Target, the LtfC/p132/Gp6 beta-sandwich domain-containing protein from Comamonadaceae (possibly one domain of it): MLTPAKRNLIIYKGAKFDPGWTWKAGGVPVDLTGATARMQVRAEVDSPDVLLELTTENGGIVLGGATGTVDFWVGATETTGITWEGGVWALEIQYSADPDDVDRLMEGGISVSAEVPR

Starting binder, a nanobody (VHH): QVQLVETGGGLVQPGGSLRLSCTASGYTERFPVENWVRQAPGKGLEWLSGINTRSGKAYYVDSVKGRFTISRDNAKNTLYLQMNSLQPDDTAVYFCARGINASDPGGFAYWGQGTQVTVSS

Structure prediction before any mutation:
Amino acid sequence: MLTPAKRNLIIYKGAKFDPGWTWKAGGVPVDLTGATARMQVRAEVDSPDVLLELTTENGGIVLGGATGTVDFWVGATETTGITWEGGVWALEIQYSADPDDVDRLMEGGISVSAEVPR
Amino acid sequence: QVQLVETGGGLVQPGGSLRLSCTASGYTERFPVENWVRQAPGKGLEWLSGINTRSGKAYYVDSVKGRFTISRDNAKNTLYLQMNSLQPDDTAVYFCARGINASDPGGFAYWGQGTQVTVSS
Repeated sequence: MLTPAKRNLIIYKGAKFDPGWTWKAGGVPVDLTGATARMQVRAEVDSPDVLLELTTENGGIVLGGATGTVDFWVGATETTGITWEGGVWALEIQYSADPDDVDRLMEGGISVSAEVPR
Repeated sequence: QVQLVETGGGLVQPGGSLRLSCTASGYTERFPVENWVRQAPGKGLEWLSGINTRSGKAYYVDSVKGRFTISRDNAKNTLYLQMNSLQPDDTAVYFCARGINASDPGGFAYWGQGTQVTVSS
């Protein structure tokens, strides 16, 4: 079982949000070919309300397949409209069509910073 | 609905360079990653590179890093692959393709018809 990497994130309203990471095992990029991903933000771990959802299916996450990369994307128009101030987030990767073939790769806190003048 | 057309293939000597182009018509938000894939004679498909059309982030298979550069011109809706230091084993049909991720040819939704690159010693 993998232990999720801990990372705190900041969204700057009015700017794009596009952090990315390379997932490696033993120094070698993990092959994410065929995988899907989901990242959710919630106010607290057990909150029923999802404040933000990024997926491979909605275009919020792009996986690099054999390169092992995981890249988030929220455009500036979307970040401008954010109404919440912070929460917790987790990233899950589903490696295959089997819904049990899932790892939590990363998690942490997330905050939304006041907008950059436009 | 997206249509993809590759150009720029041809015959080149070893050590030479080519720039491939892929012009897209139509638009879809569902498939943000543009990819280059090649198929050498008698071989399967080999993914080479991809670019996220939203972020501009590029992805490469290790074997072409440093020799191949992916880019795009957003105004022309055109994807490029600059190929340097070409060798005979780069001979293949080169395709552009579009999908939700890089490096997953089985999941690509739109494909061009391909352009032949021949590196002859």

The site centres on the target strand carrying V62 and L63 and the loop from G64 to T67 that follows it, with target T33, G59, T69, D71 and W73 around them. Numbering is sequential along each chain and follows no antibody scheme. All structures and binding effects here are computed, and none has been measured.

At the start, the binder's CDR3 hydrogen-bonds to the target backbone through N101, A102 and S103, while its D104 rests against target T33. In CDR2, binder R54 bonds to the backbone of target G59 and lies against target W73, binder K57 forms a salt bridge with target D71, and binder Y59 covers target G64, T67 and T69 and hydrogen-bonds to D71. CDR1 places V33 on target V62.

Design 1, N101L, is predicted to destabilize the complex. Binder N101 lies against target L63 and hydrogen-bonds to its backbone, whereas the leucine version cannot be placed reliably on the target. Leucine is close to asparagine in size but has no side-chain donor or acceptor, which suggests that the amide matters here. The starting design remains the running best.

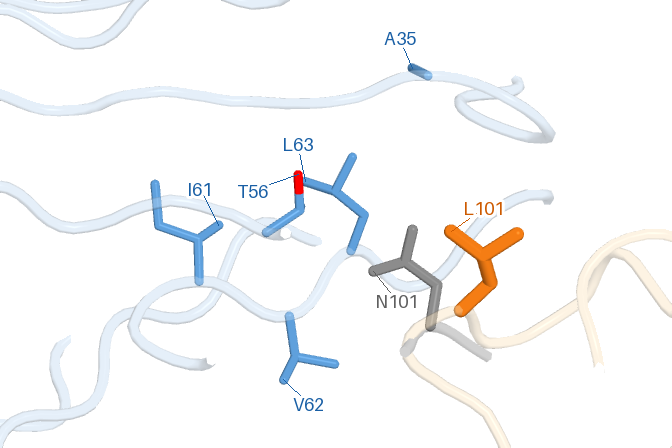
N101L overlaid on the earlier pose near target A35, T56, I61, V62 and L63, with the old side chain gray, the new one orange and target residues blue. The close-ups each come from a single predicted structure, whose polar contacts are dashed; only those that persist from model to model count as bonds in the text.

Design 2 is D104H, and the predicted effect is negative. The binder's aspartate sits against target T33; with histidine, no dependable binding mode emerges. A larger, mostly neutral ring may suit this target loop less well than a short carboxylate, although size and charge change together. D104 stays.

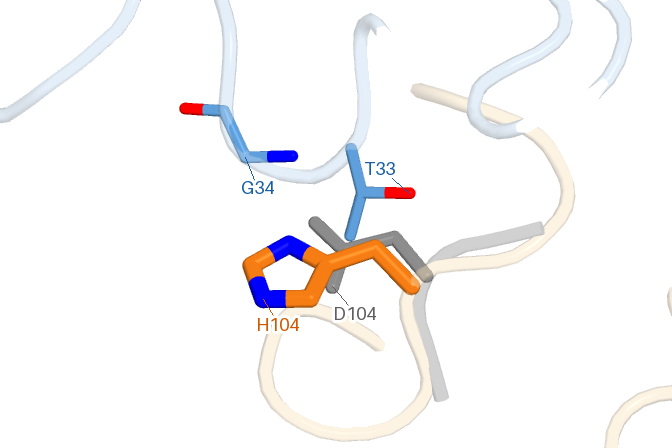
D104H beside target T33 and G34.

Design 3 makes A102N, which is expected to hurt. Binder A102 pairs its backbone with that of target L63 and fits against target G64. The mutant's position on the target is uncertain. Asparagine could in principle make the same backbone bond, so its longer, polar side chain may be hard to accommodate where the chains run so close. The mutation is dropped.

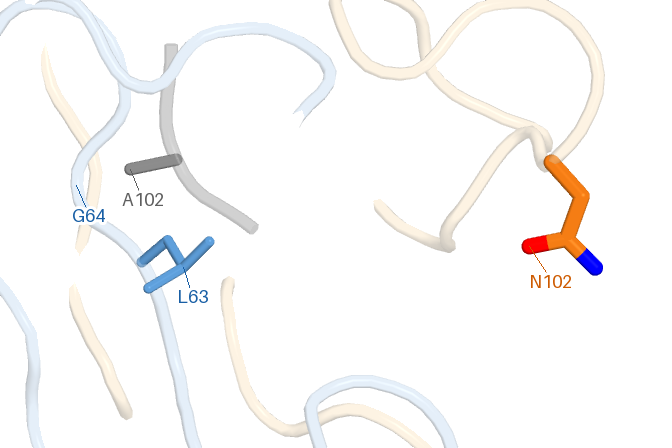
A102N superposed on the earlier pose, with target L63 and G64.

With N52L, design 4, the modelled interface deteriorates. Binder N52 only grazes target V62, yet leucine leaves the complex without a trustworthy arrangement. So faint a contact does not explain the result; the asparagine might instead help to shape CDR2. The running best is still the starting design.

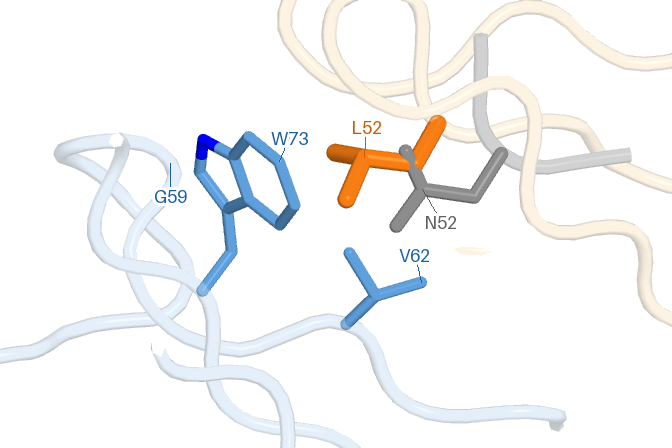
N52L near target G59, V62 and W73.

Design 5, I100R, is predicted to boost binding. The binder's isoleucine makes only glancing contact with target T56 and V62, while arginine settles against target E57. The charges are complementary, but no salt bridge appears, so the benefit may come from a side chain whose shape and flexibility fit this spot better. I100R is carried forward in the new running best.

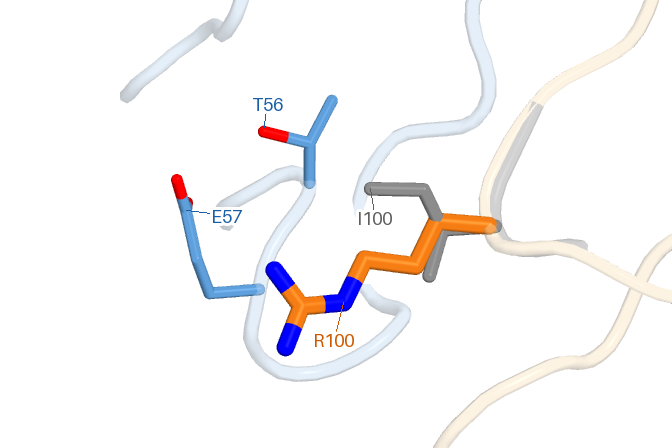
I100R with target T56 and E57.

Design 6 adds N52P to that sequence and is predicted to diminish binding. The light touch of binder N52 on target V62 gives way to an unresolved complex. Proline restricts the backbone and removes both its NH and the side-chain amide, any of which could disturb CDR2. N52 is retained.

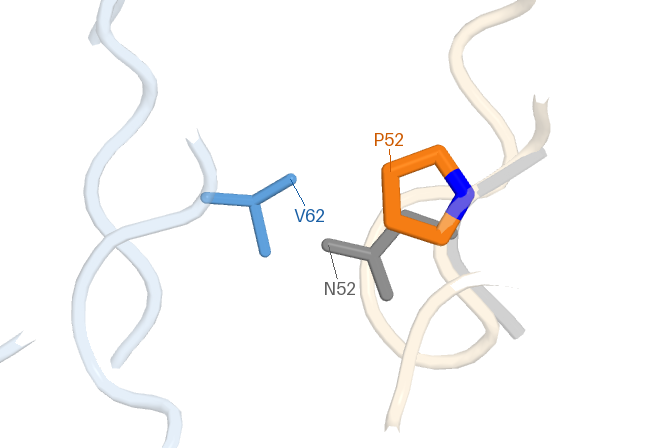
N52P laid over the earlier pose, next to target V62.

Design 7 introduces S103G, which is predicted to stabilize the complex. In the running best, binder S103 bonds through its backbone to target T33, rests on target G65 and hydrogen-bonds to the backbone of target A66. Glycine keeps only the T33 bond, but neighbouring binder A102 gains a main-chain hydrogen bond with target G65. Removing the side chain plausibly lets the backbones approach more closely, repaying the lost serine contacts. The running best becomes I100R+S103G.

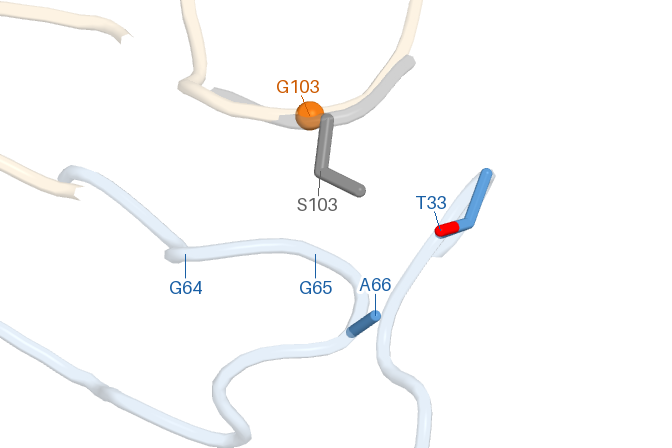
S103G among target T33, G64, G65 and A66.

For design 8, Y59S, the predicted effect is strongly negative. Binder Y59 at this stage spans target V62 and G64 and hydrogen-bonds to target D71. With serine, the nanobody finds no convincing placement. Serine offers a hydroxyl without the ring or the reach, so it probably leaves this stretch of the target uncovered. The mutation is discarded.

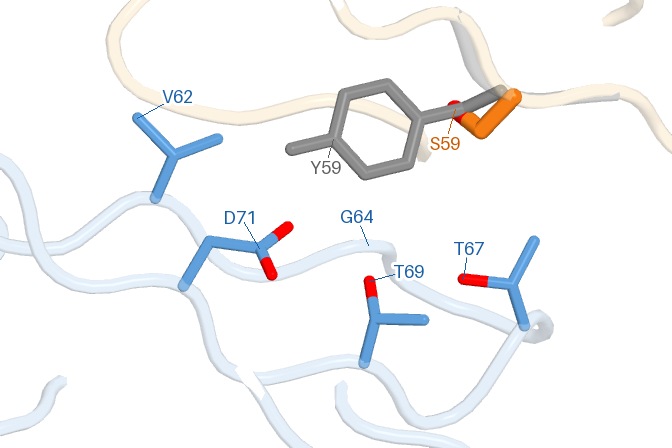
Y59S overlaid on the earlier pose, with target V62, G64, T67, T69 and D71.

Design 9, N101V, is expected to hurt considerably. Binder N101 still touches target L63 and bonds to its backbone, and the valine mutant has no reliable bound structure. Like leucine, valine cannot make that side-chain bond, and its branching next to the backbone may add strain. The running best is unchanged.

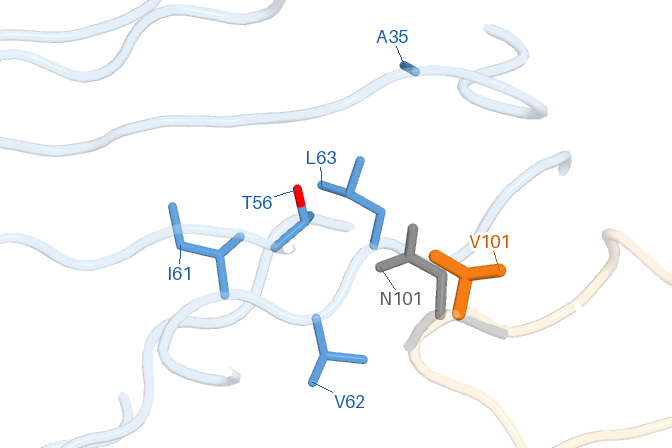
N101V near target A35, T56, I61, V62 and L63.

Design 10 is R100L, and the predicted effect is about neutral. Where binder R100 rests on target E57, leucine merely brushes target T56, E57 and V62, and binder R54 loses its bond to the backbone of target G59. A positive charge therefore seems unnecessary. Since leucine keeps pace with arginine and isoleucine does not, branching close to the backbone may be the original drawback. R100 stays.

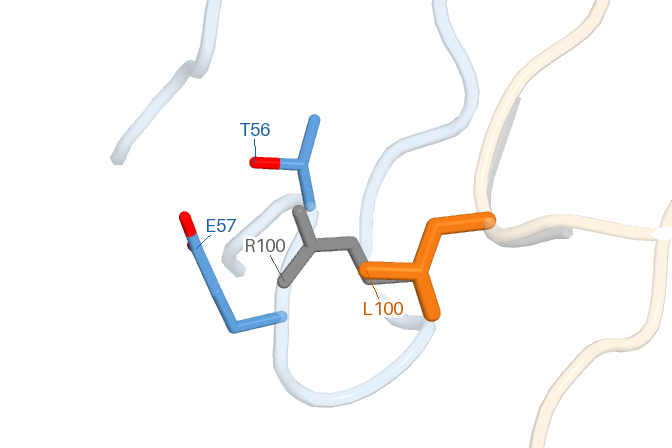
R100L beside target T56 and E57.

In design 11, G103T, the modelled interface deteriorates sharply. Binder G103 bonds through its backbone to target T33, while threonine leaves the docking in doubt. Glycine is now favored over both serine and threonine, consistent with a position that has little room or needs a backbone conformation that glycine adopts most easily. G103 is kept.

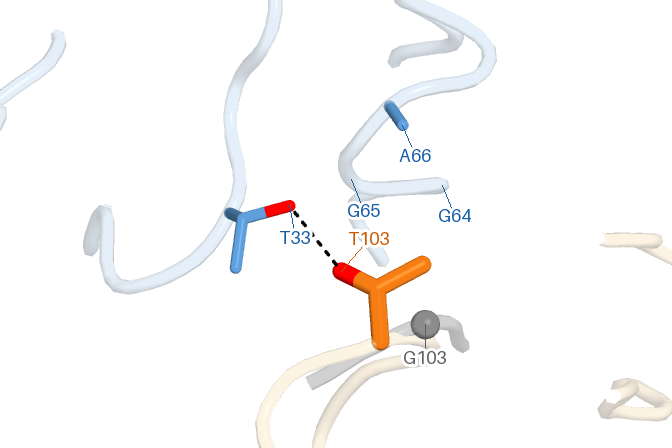
G103T with target T33, G64, G65 and A66.

Design 12 makes D104Y and is predicted to diminish binding greatly. In the running best, binder D104 both contacts target T33 and hydrogen-bonds to the backbone of target G34. No credible complex forms with tyrosine. Together with histidine, this suggests that rings are poor substitutes for a compact hydrogen-bond acceptor at this loop. The aspartate remains.

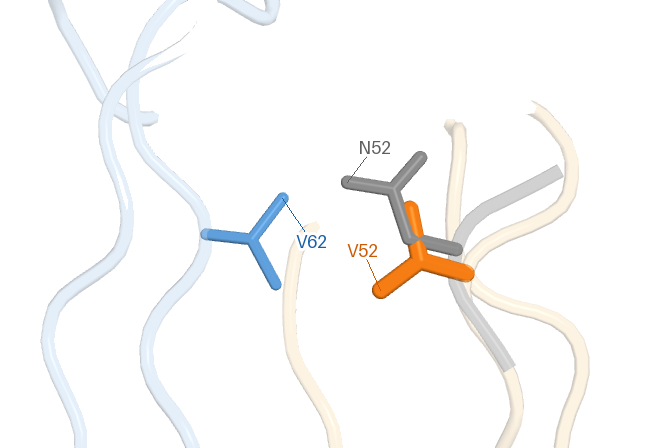
D104Y next to target T33 and G34.

Design 13, A102W, is predicted to destabilize the complex. Binder A102 makes main-chain bonds with target L63 and G65. Tryptophan keeps the L63 bond and lies on target V62 and G64, but the G65 bond disappears, and binder Y59 loses its contacts with target V62, G64 and D71. The new ring appears to compete for surface that the binder already covers, so a local gain in packing comes at a neighbour's expense. A102 is retained.

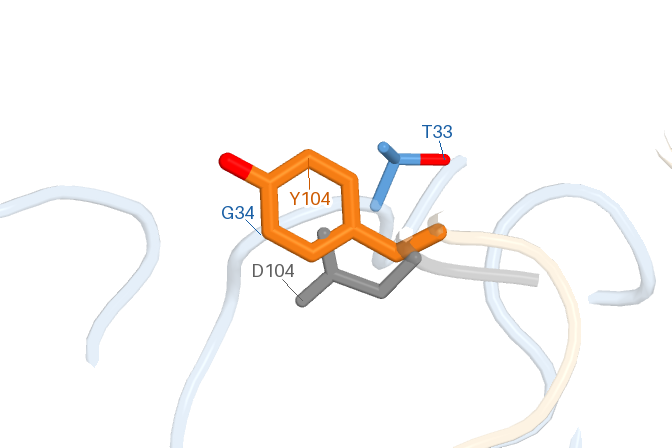
A102W among target V62, L63, G64, T67, T69 and D71.

Design 14 tries S55N, with a negative predicted effect. Binder S55 sits against target W73, whereas asparagine gives that up for marginal contact with target D18 and D71. Binder W47, a framework residue, also comes off target T67, and binder Y59 off target V62. The larger side chain may shift this whole side of the nanobody. The mutation is not kept.

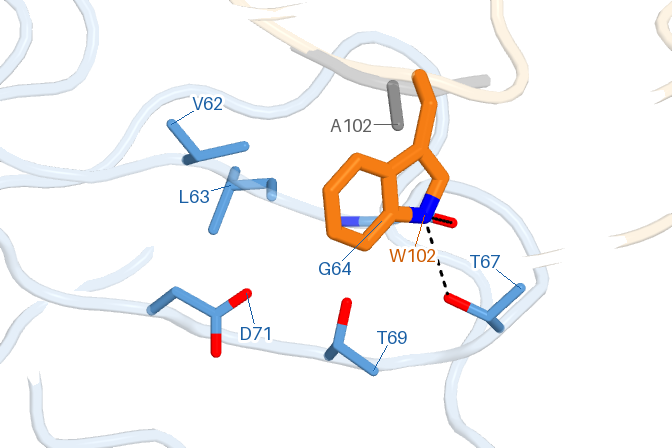
S55N near target D18, D71 and W73.

Design 15, N101W, is predicted to destabilize the complex severely. In place of the hold that binder N101 has on target L63 and its backbone, there is no well-defined interface. Small, medium and large hydrophobic replacements have all fared worse, pointing to a need for the asparagine's hydrogen bond that extra bulk cannot meet. The running best is still I100R+S103G.

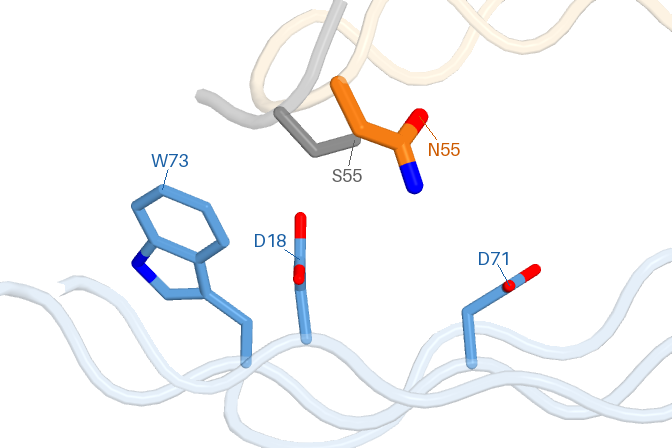
N101W with target A35, T56, I61, V62 and L63.

With R100H, design 16, predicted binding is essentially unchanged. Like the binder's arginine, histidine contacts target E57, and it also lies against target T56 and bonds to its backbone. These additions bring no clear advantage, which suggests a tolerant position and shows that more contacts need not mean a better design. R100 is left in place.

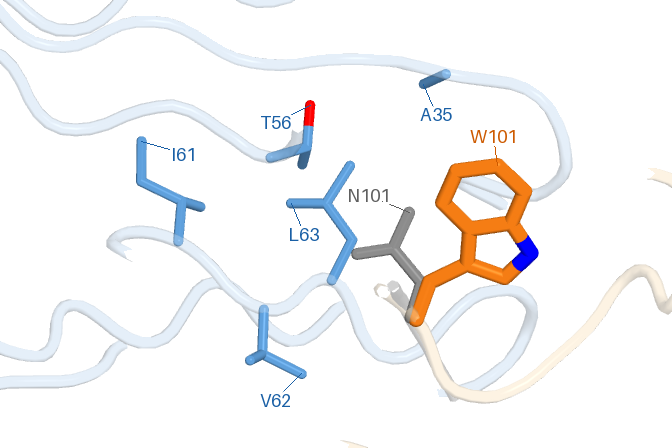
R100H alongside target T56 and E57.

Design 17 introduces P32M and is expected to help. Binder P32, in CDR1, scarcely reaches target V62, and methionine has no persistent contact with the target, so the contacts do not account for the gain. One possibility is that replacing proline relaxes the loop next to binder V33. The running best becomes P32M+I100R+S103G.

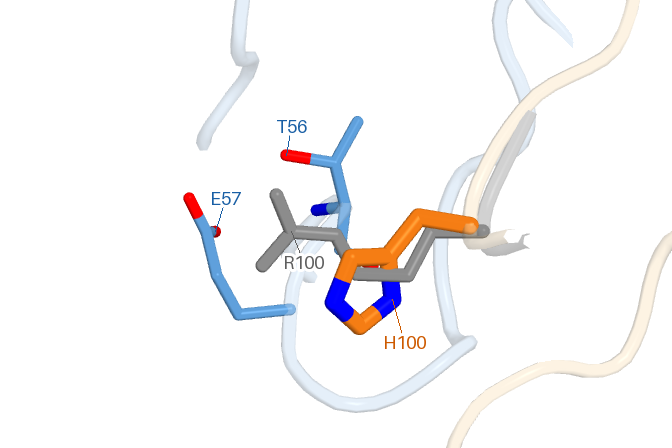
P32M near target V62.

In design 18, the mutation is replaced on no other background than this one: see below.

Correction of numbering aside, the sequence of designs continues with Y59W, and the modelled interface improves.

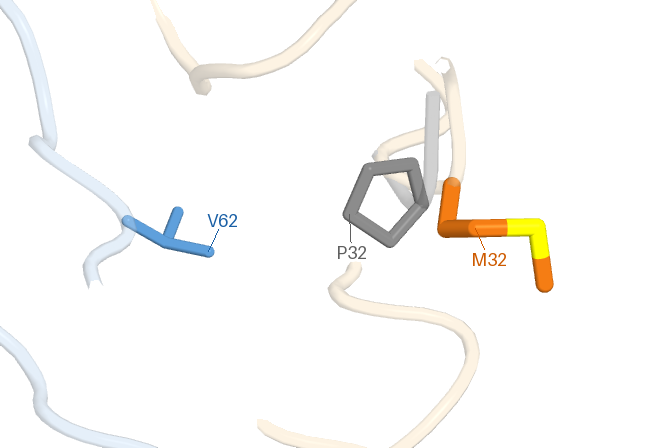

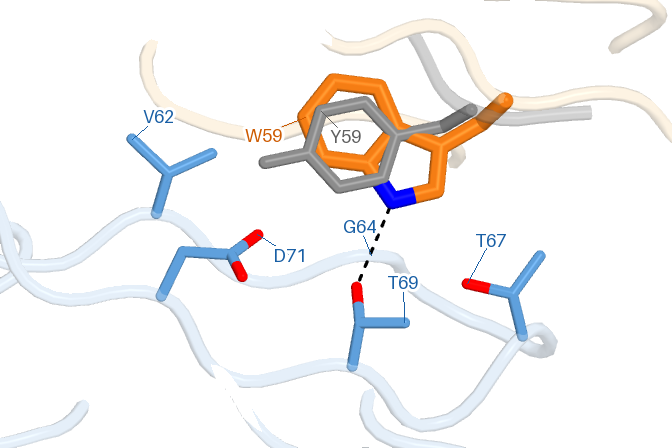

QVQLVETGGGLVQPGGSLRLSCTASGYTERFMVENWVRQAPGKGLEWLSGINTRSGKAWYVDSVKGRFTISRDNAKNTLYLQMNSLQPDDTAVYFCARGRNAGDPGGFAYWGQGTQVTVSS

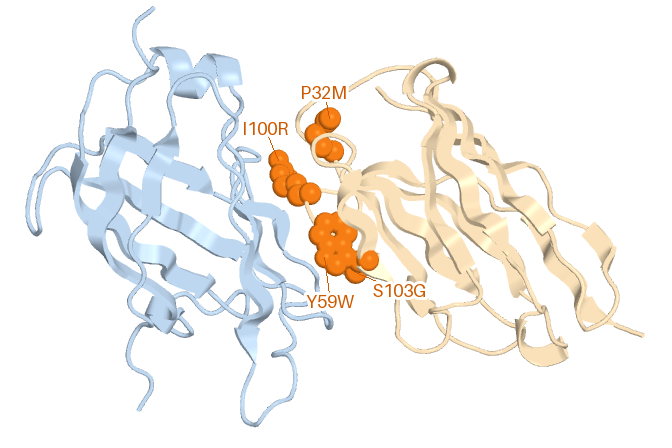